Researcher: The target is segregation and condensation protein B from Bacillus mycoides.

Target sequence: MDRKEQKAIIEGLLFVAGDEGIYPEQIAKVLEVEVEEVLNSIEEMQKECEGSNRGLQIVQYAKVYRFATKKEHASYYQKLIDTPTAASLSQAALETLAIVAYRQPITRTEMEEIRGVKTDKALQTLVSHLLIKETGRAEGPGRPILYGTTKEFLDTFGLKTLDDLPPLSEENEQMNEADLFFGSLQELSK

Starting binder: SRRRRERRRILFIKFQLLARRHIKRLQNSDDPEVTAESTSSDLLSDLTFDLAYEIGDPTLSFDSMDELIDYLENNEDFRFYYNLVKDAYDIITQ

In silico complex, binder last:
């Protein structure tokens, strides 16, 4: 299989994988080649996509590769779509996001304990919208994934830093008004 | 209880996120249907839904942001939410 045909097949696999993306190990298995060869082909494809005549790029997130549009074209796509990412979130997804923002770094099991219900779908939605990300692994059996918020979360909600949110204080279980005044909306006034 | 206090702190963060989303959409949107009035109505609906769930009263409703703000001011369980919601409303209507 020559390199041009290999890259064409990889392009098709990225398209079919969609927003969830595909691991390079899966691509290597499909093509029956070494992962290093897949990574080299993807790097070449990334360089080819950097040209001004291409609307897509190849990005890596959570170890998978997927297509994304170019940032400089975002205003055109926004005109087609009237729903910002945060506006499309269900109440369940927004509640899960609030938990991550408040308690990060946090595992899925911990989120489920706080909500009292299963969080798999809300979590997948937040990850796919780039509002949360894997930030590490917890110690202990299974080494579960830890999640935290992203720069996109800050941009979406008009926060400069996480310090704009009220801090969690375990030693002060009774809420005092000073703790709730941190993260004022005043920076959005104008 | 301890679990109820944690839920209400998380609800407060959720209210802040909702308010910020609405304010940012109002400030950044070119859509003529996105106005202070439509934003206030949408925020009211979002906040009322969550509040009704938290207190276990699905019939809870308000005709305006002013009614919601008055309710929060006069309900000691939710007085902390009053400042946040009033500030959001003031920003939306300025």

Modeller: Every structure and binding outcome here is computed, not measured.

Researcher: True or false: swapping the binder's phenylalanine 80 to arginine and alanine 88 to isoleucine strengthens binding.

Modeller: False; predicted binding weakens. Phe80 rests against the target's Met175, Glu177 and Leu180, while Ala88 grazes Leu185. The variant cannot be placed reliably, so contacts cannot show which swap hurts.

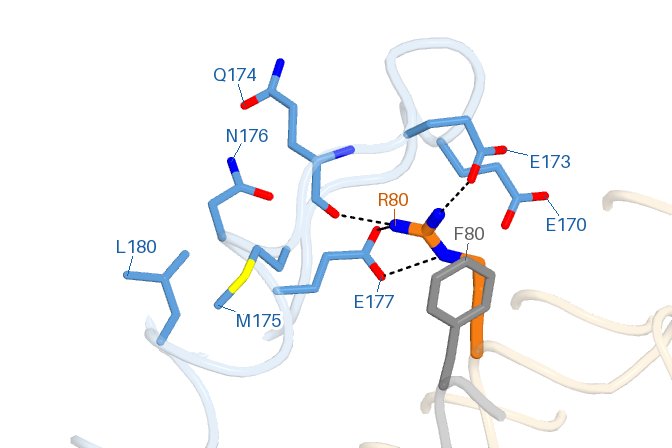
Phenylalanine 80 (gray) to arginine (orange), with target residues including Met175, Glu177 and Leu180 (blue). Only one of the repeated predictions is pictured each time, with dashes for its possible hydrogen bonds; the text counts only contacts that most of the models share.

Researcher: Would aspartate 50 to threonine with phenylalanine 80 to tyrosine strengthen the grip?

Modeller: Yes, greatly, in the prediction. Asp50 only brushed target Gln91, whereas Thr50 packs against it and forms a hydrogen bond. Tyr80 lies against target Glu177 and Phe181, and binder Lys14 gains a salt bridge to target Glu95. Either swap could be responsible. This becomes the reference, the design subsequent trials build on.

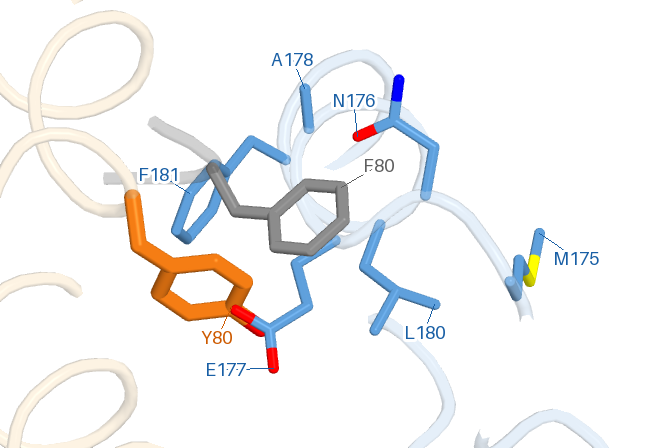
Phenylalanine 80 to tyrosine, near target Glu177 and Phe181.

Researcher: Is arginine 21 to methionine with phenylalanine 49 to aspartate likely to strengthen binding?

Modeller: Yes, predicted binding improves, and both join the reference. Met21 keeps target Phe157 and trades Thr156 for Ala86 and Ala87, plausibly suiting a nonpolar chain. Asp49 largely releases target Gln91, while binder Tyr53 gains a hydrogen bond to target Arg115. Neither swap can be credited alone.

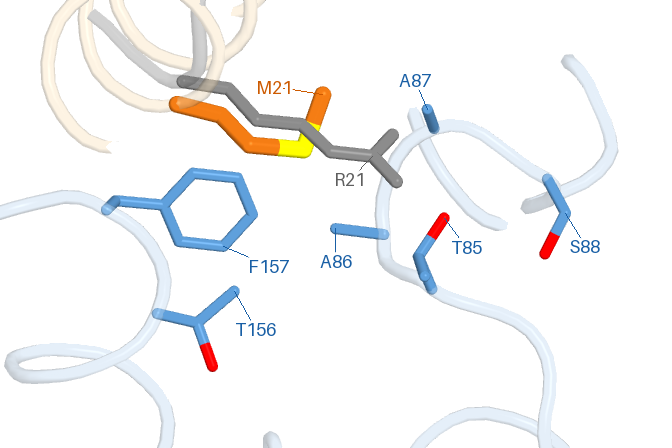
Arginine 21 to methionine, near target Ala86, Ala87 and Phe157.

Researcher: How would binding shift with arginine 20 to tryptophan and threonine 50 to isoleucine?

Modeller: It is predicted to weaken sharply. Arg20 lies along target Phe157, Leu159, Leu185 and Leu188, hydrogen-bonds to the Gly158 and Ser184 backbones, and pairs with Glu187. In a shifted pose, Trp20 meets only Pro166. Ile50 exchanges the bond to target Gln91 for packing against Leu94. Both polar losses may matter.

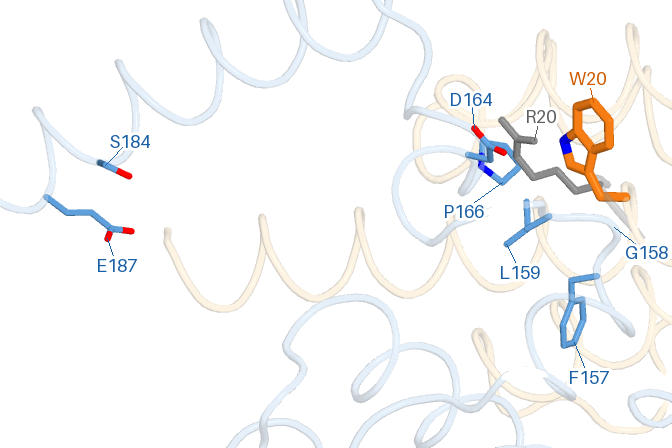
Arginine 20 to tryptophan, near target Gly158, Pro166 and Glu187.

Researcher: True or false: arginine 9 to aspartate with lysine 24 to leucine strengthens binding.

Modeller: False; computed binding is essentially unchanged, so the reference stands. Asp9 preserves the contacts with target Tyr102 and adds a hydrogen bond to Ser169. Leu24 loses a bond to the backbone of target Asp155 but meets Phe157. Gains and losses may cancel.

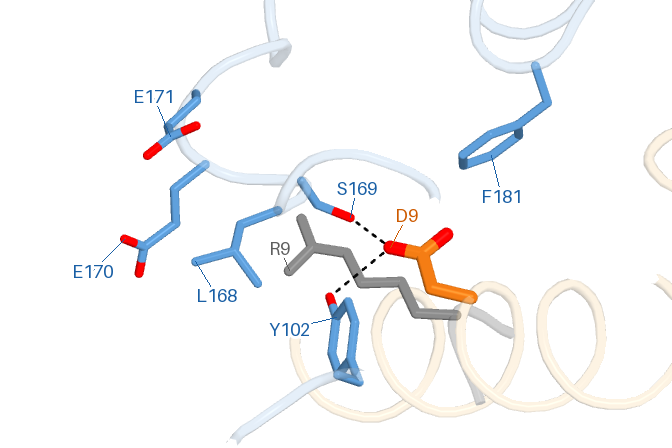
Arginine 9 to aspartate, near target Tyr102 and Ser169.

Researcher: Would arginine 8 to lysine tighten the grip?

Modeller: No, modelled binding stays roughly where it was. Both side chains are positive, and both merely skim target Glu177.

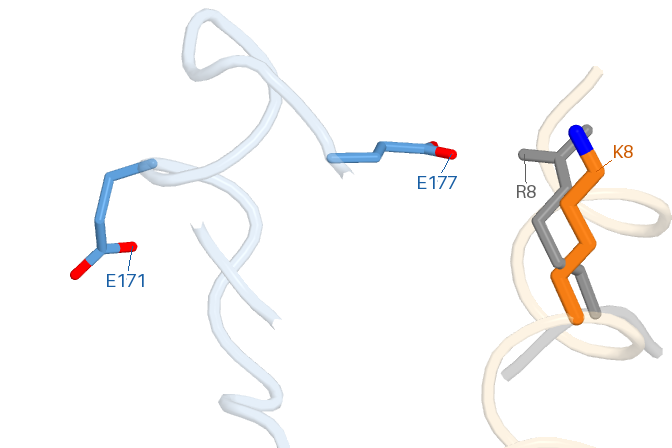
Arginine 8 to lysine, near target Glu171 and Glu177.

Researcher: Is leucine 17 to tyrosine with alanine 88 to glutamine likely to help?

Modeller: No, predicted binding is far weaker. Leu17 nestles among target Leu97, Phe153 and Phe157. Tyr17 keeps Phe157 but reaches Leu89, Leu94 and Thr156 in a different pose, suggesting the ring is too large for the original site. Gln88 makes no lasting contact, though it could contribute.

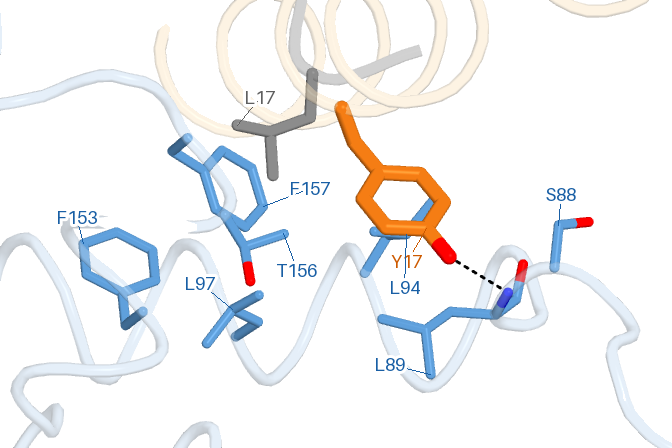
Leucine 17 to tyrosine, near target Leu89, Leu97, Phe153 and Phe157.

Researcher: How would binding respond to glutamate 6 to glutamine and leucine 17 to valine?

Modeller: It is expected to weaken greatly. No reliable pose emerges, so I can only infer why: neutral glutamine cannot keep Glu6's salt bridge to target Arg103, and valine may underfill Leu17's hydrophobic site.

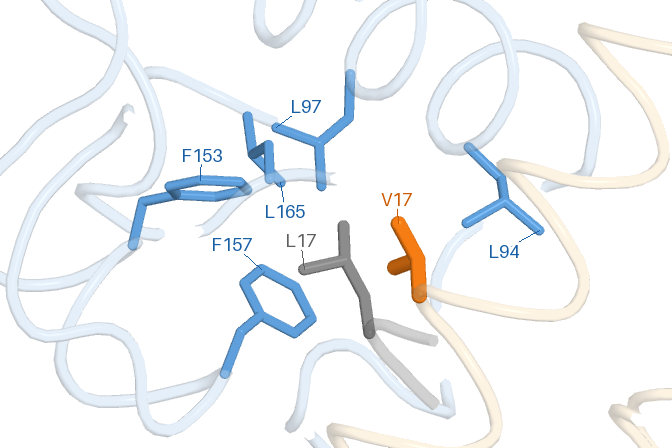
Leucine 17 to valine, near target Leu97, Phe153 and Phe157.

Researcher: True or false: leucine 18 to tyrosine strengthens binding.

Modeller: False; predicted binding gets weaker. Either residue touches target Leu94, but binder Tyr53 loses its bond to target Arg115, and binder Glu6 leaves target Ile114. The bulkier ring may disturb the fit elsewhere.

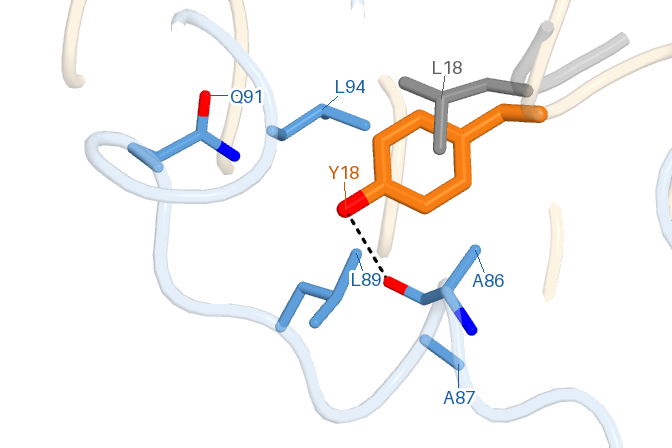
Leucine 18 to tyrosine, near target Gln91 and Leu94.

Researcher: Would phenylalanine 12 to isoleucine with leucine 17 to valine improve the grip?

Modeller: No, the modelled grip is much weaker. Ile12 keeps target Phe181 but loses Pro166; Val17 keeps target Phe157 but loses Leu97 and Phe153. Smaller side chains apparently leave gaps, although this trial isolates neither swap.

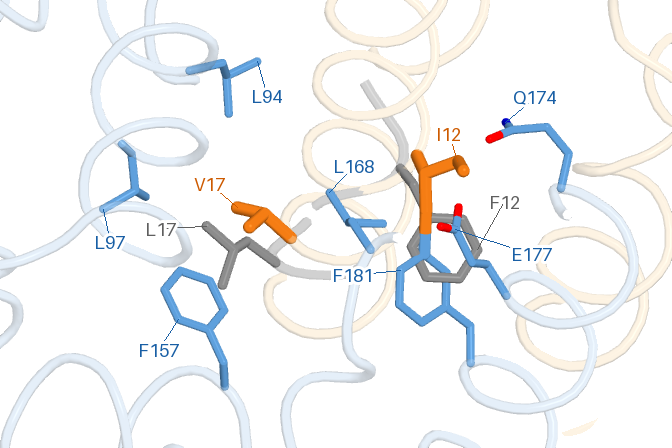
Leucine 17 to valine and phenylalanine 12 to isoleucine, near target Leu97, Phe157 and Phe181.

Researcher: Is isoleucine 10 to tryptophan with lysine 14 to tyrosine likely to strengthen binding?

Modeller: No, the prediction is much weaker binding. Trp10 spreads beyond target Ile99 to Ala98, Tyr102 and Leu168. However, Tyr14 forfeits the salt bridge to target Glu95, and binder Glu6 loses its own to target Arg103. Extra packing seemingly cannot replace those charge pairs.

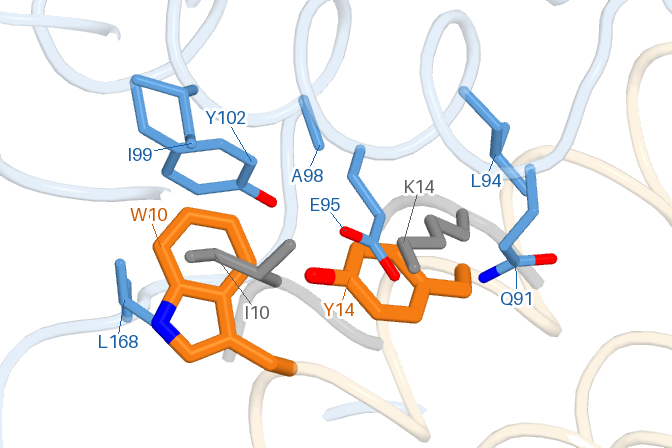
Isoleucine 10 to tryptophan and lysine 14 to tyrosine, near target Glu95, Ile99 and Tyr102.

Researcher: How would binding shift with arginine 20 to glutamate and aspartate 87 to proline?

Modeller: It is predicted to weaken. Glu20 bonds to target Ser184 but loses arginine's backbone bonds and Glu187 pairing. Asp87 grazed target Leu185; Pro87 meets target Phe182, but proline may also strain the binder's fourth helix.

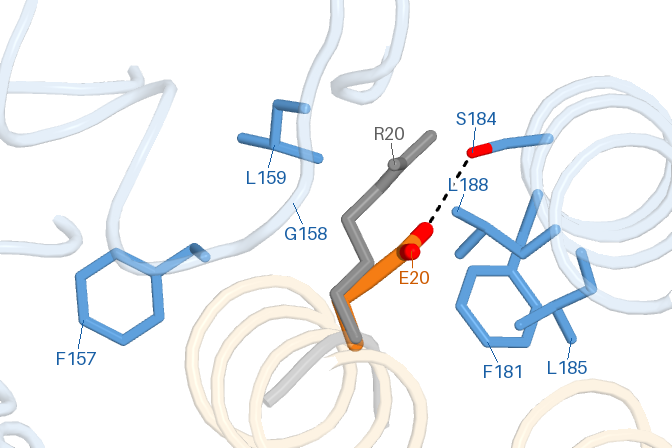
Arginine 20 to glutamate, near target Leu159, Phe181 and Ser184.

Researcher: True or false: arginine 9 to glutamine strengthens binding.

Modeller: True, predicted binding improves, and this becomes the reference. Gln9 gives up the hydrogen bond to target Tyr102 but packs against Tyr102, Pro167 and Leu168 and bonds to Leu168's backbone. The pose shifts, pairing binder Arg5 with target Glu170. Since the variant with Asp9 gained nothing, the amide's fit may matter more than removing positive charge.

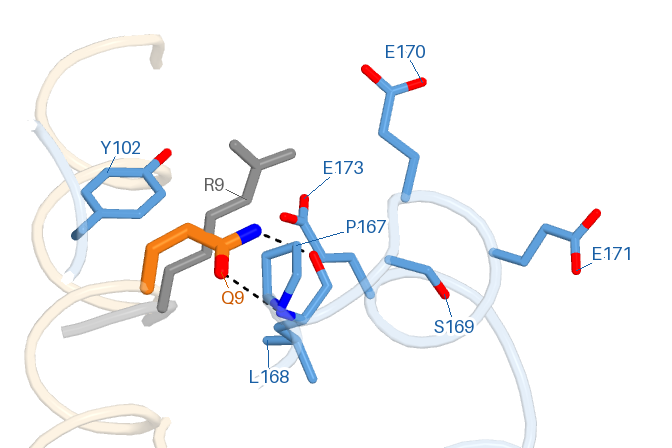
Arginine 9 to glutamine, near target Tyr102, Pro167 and Leu168.

Researcher: Would tyrosine 81 to methionine strengthen the grip?

Modeller: No, computed binding hardly moves. Neither residue at this fourth-helix position touches the target consistently.

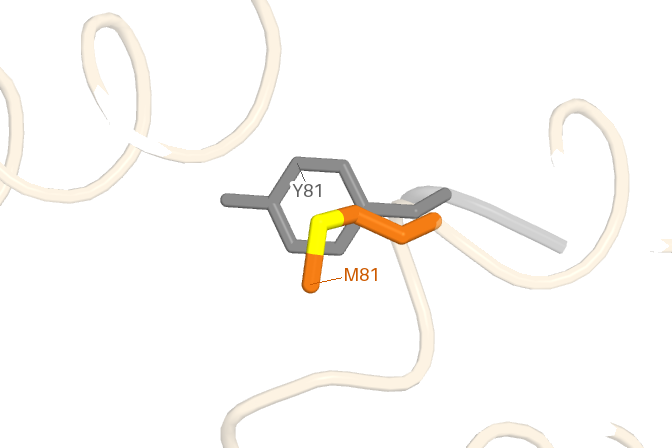
Tyrosine 81 to methionine, with no target residue close enough to draw.

Researcher: Is leucine 84 to phenylalanine likely to help?

Modeller: No, it is predicted to be neutral. Leu84 brushes target Leu185, while Phe84 leans on target Phe181. That added packing apparently counts for little.

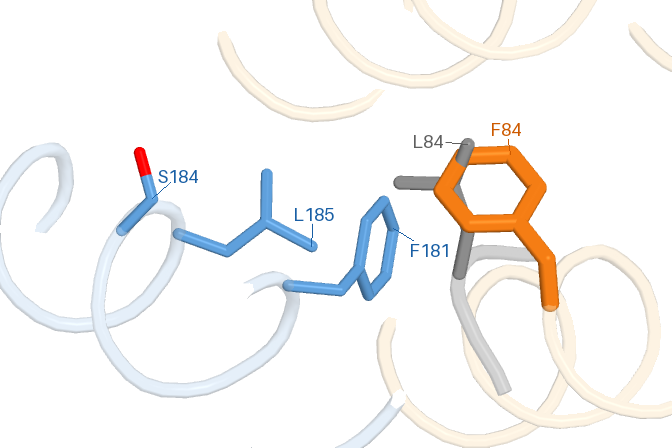
Leucine 84 to phenylalanine, near target Phe181 and Leu185.

Researcher: How would binding change with arginine 5 to lysine and arginine 20 to proline?

Modeller: It is expected to fall steeply. Lys5 loses the salt bridge to target Glu170, and Pro20 scarcely reaches target Phe157, abandoning the backbone bonds to Gly158, Asp164 and Ser184. The pose shifts, perhaps because proline distorts the binder's first helix.

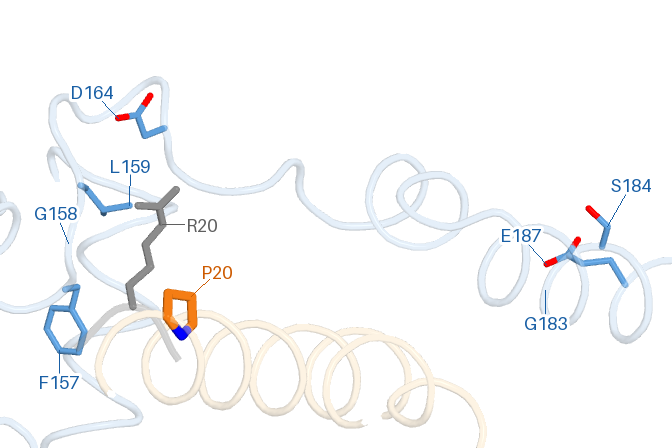
Arginine 20 to proline, near target Phe157, Gly158 and Asp164.

Researcher: True or false: tyrosine 80 to glutamine strengthens binding.

Modeller: False; predicted binding is about the same. Gln80 retains target Leu168 while losing Asn172, so the ring seems dispensable in this pose.

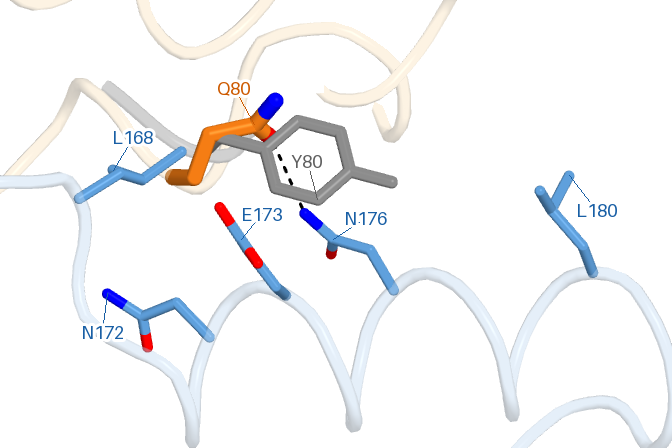
Tyrosine 80 to glutamine, near target Leu168 and Asn172.

Researcher: Would arginine 20 to histidine tighten the grip?

Modeller: No, the modelled grip weakens. His20 still touches target Leu159 and Leu188, and bonds to Ser184 and the Phe157 backbone. But arginine's backbone bonds disappear, the pose shifts, and binder Gln9 loses its bond to target Leu168. Histidine probably lacks the necessary reach.

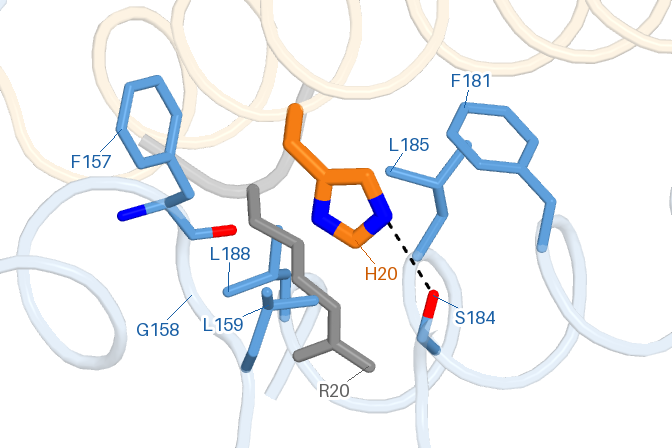
Arginine 20 to histidine, near target Phe157, Leu159 and Ser184.

Researcher: Which design is best overall?

Modeller: The reference carrying Gln9, Met21, Asp49, Thr50 and Tyr80, predicted to bind far better than the start: SRRRRERRQILFIKFQLLARMHIKRLQNSDDPEVTAESTSSDLLSDLTDTLAYEIGDPTLSFDSMDELIDYLENNEDFRYYYNLVKDAYDIITQ

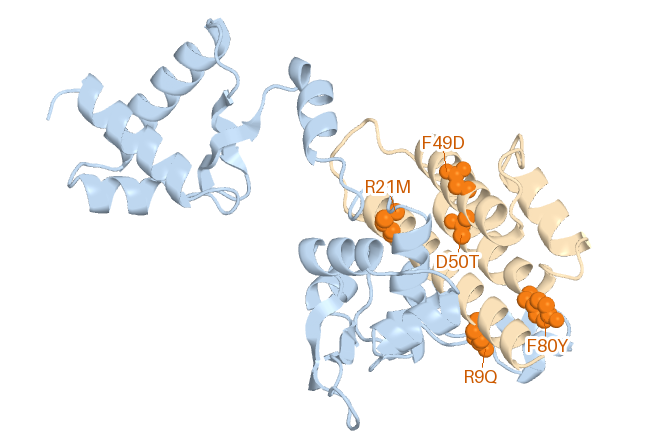
The final complex, with the target pale blue, the binder pale orange and side chains differing from the start as orange spheres.

Researcher: What does this target want from a binder?

Modeller: The predictions favor an interface carried by the binder's first helix. Position 17 appears to want leucine's size against target Leu97, Phe153 and Phe157, with nonpolar Phe12, Leu18 and Met21 in support. Position 20 favors arginine, whose long stem packs while its tip bonds to target backbone, and position 9 favors glutamine beside target Leu168. Binder Glu6 and Lys14 supply opposite charges for target Arg103 and Glu95. From the second helix, Thr50 and Tyr53 add hydrogen bonds to target Gln91 and Arg115.

Although many swaps come only in pairs, the predictions argue against replacing Arg20, resizing Leu17, putting large aromatics at 10, 14 or 18, and placing proline in helices. Binder positions 8, 81 and 84 tolerate the swaps tried without benefiting.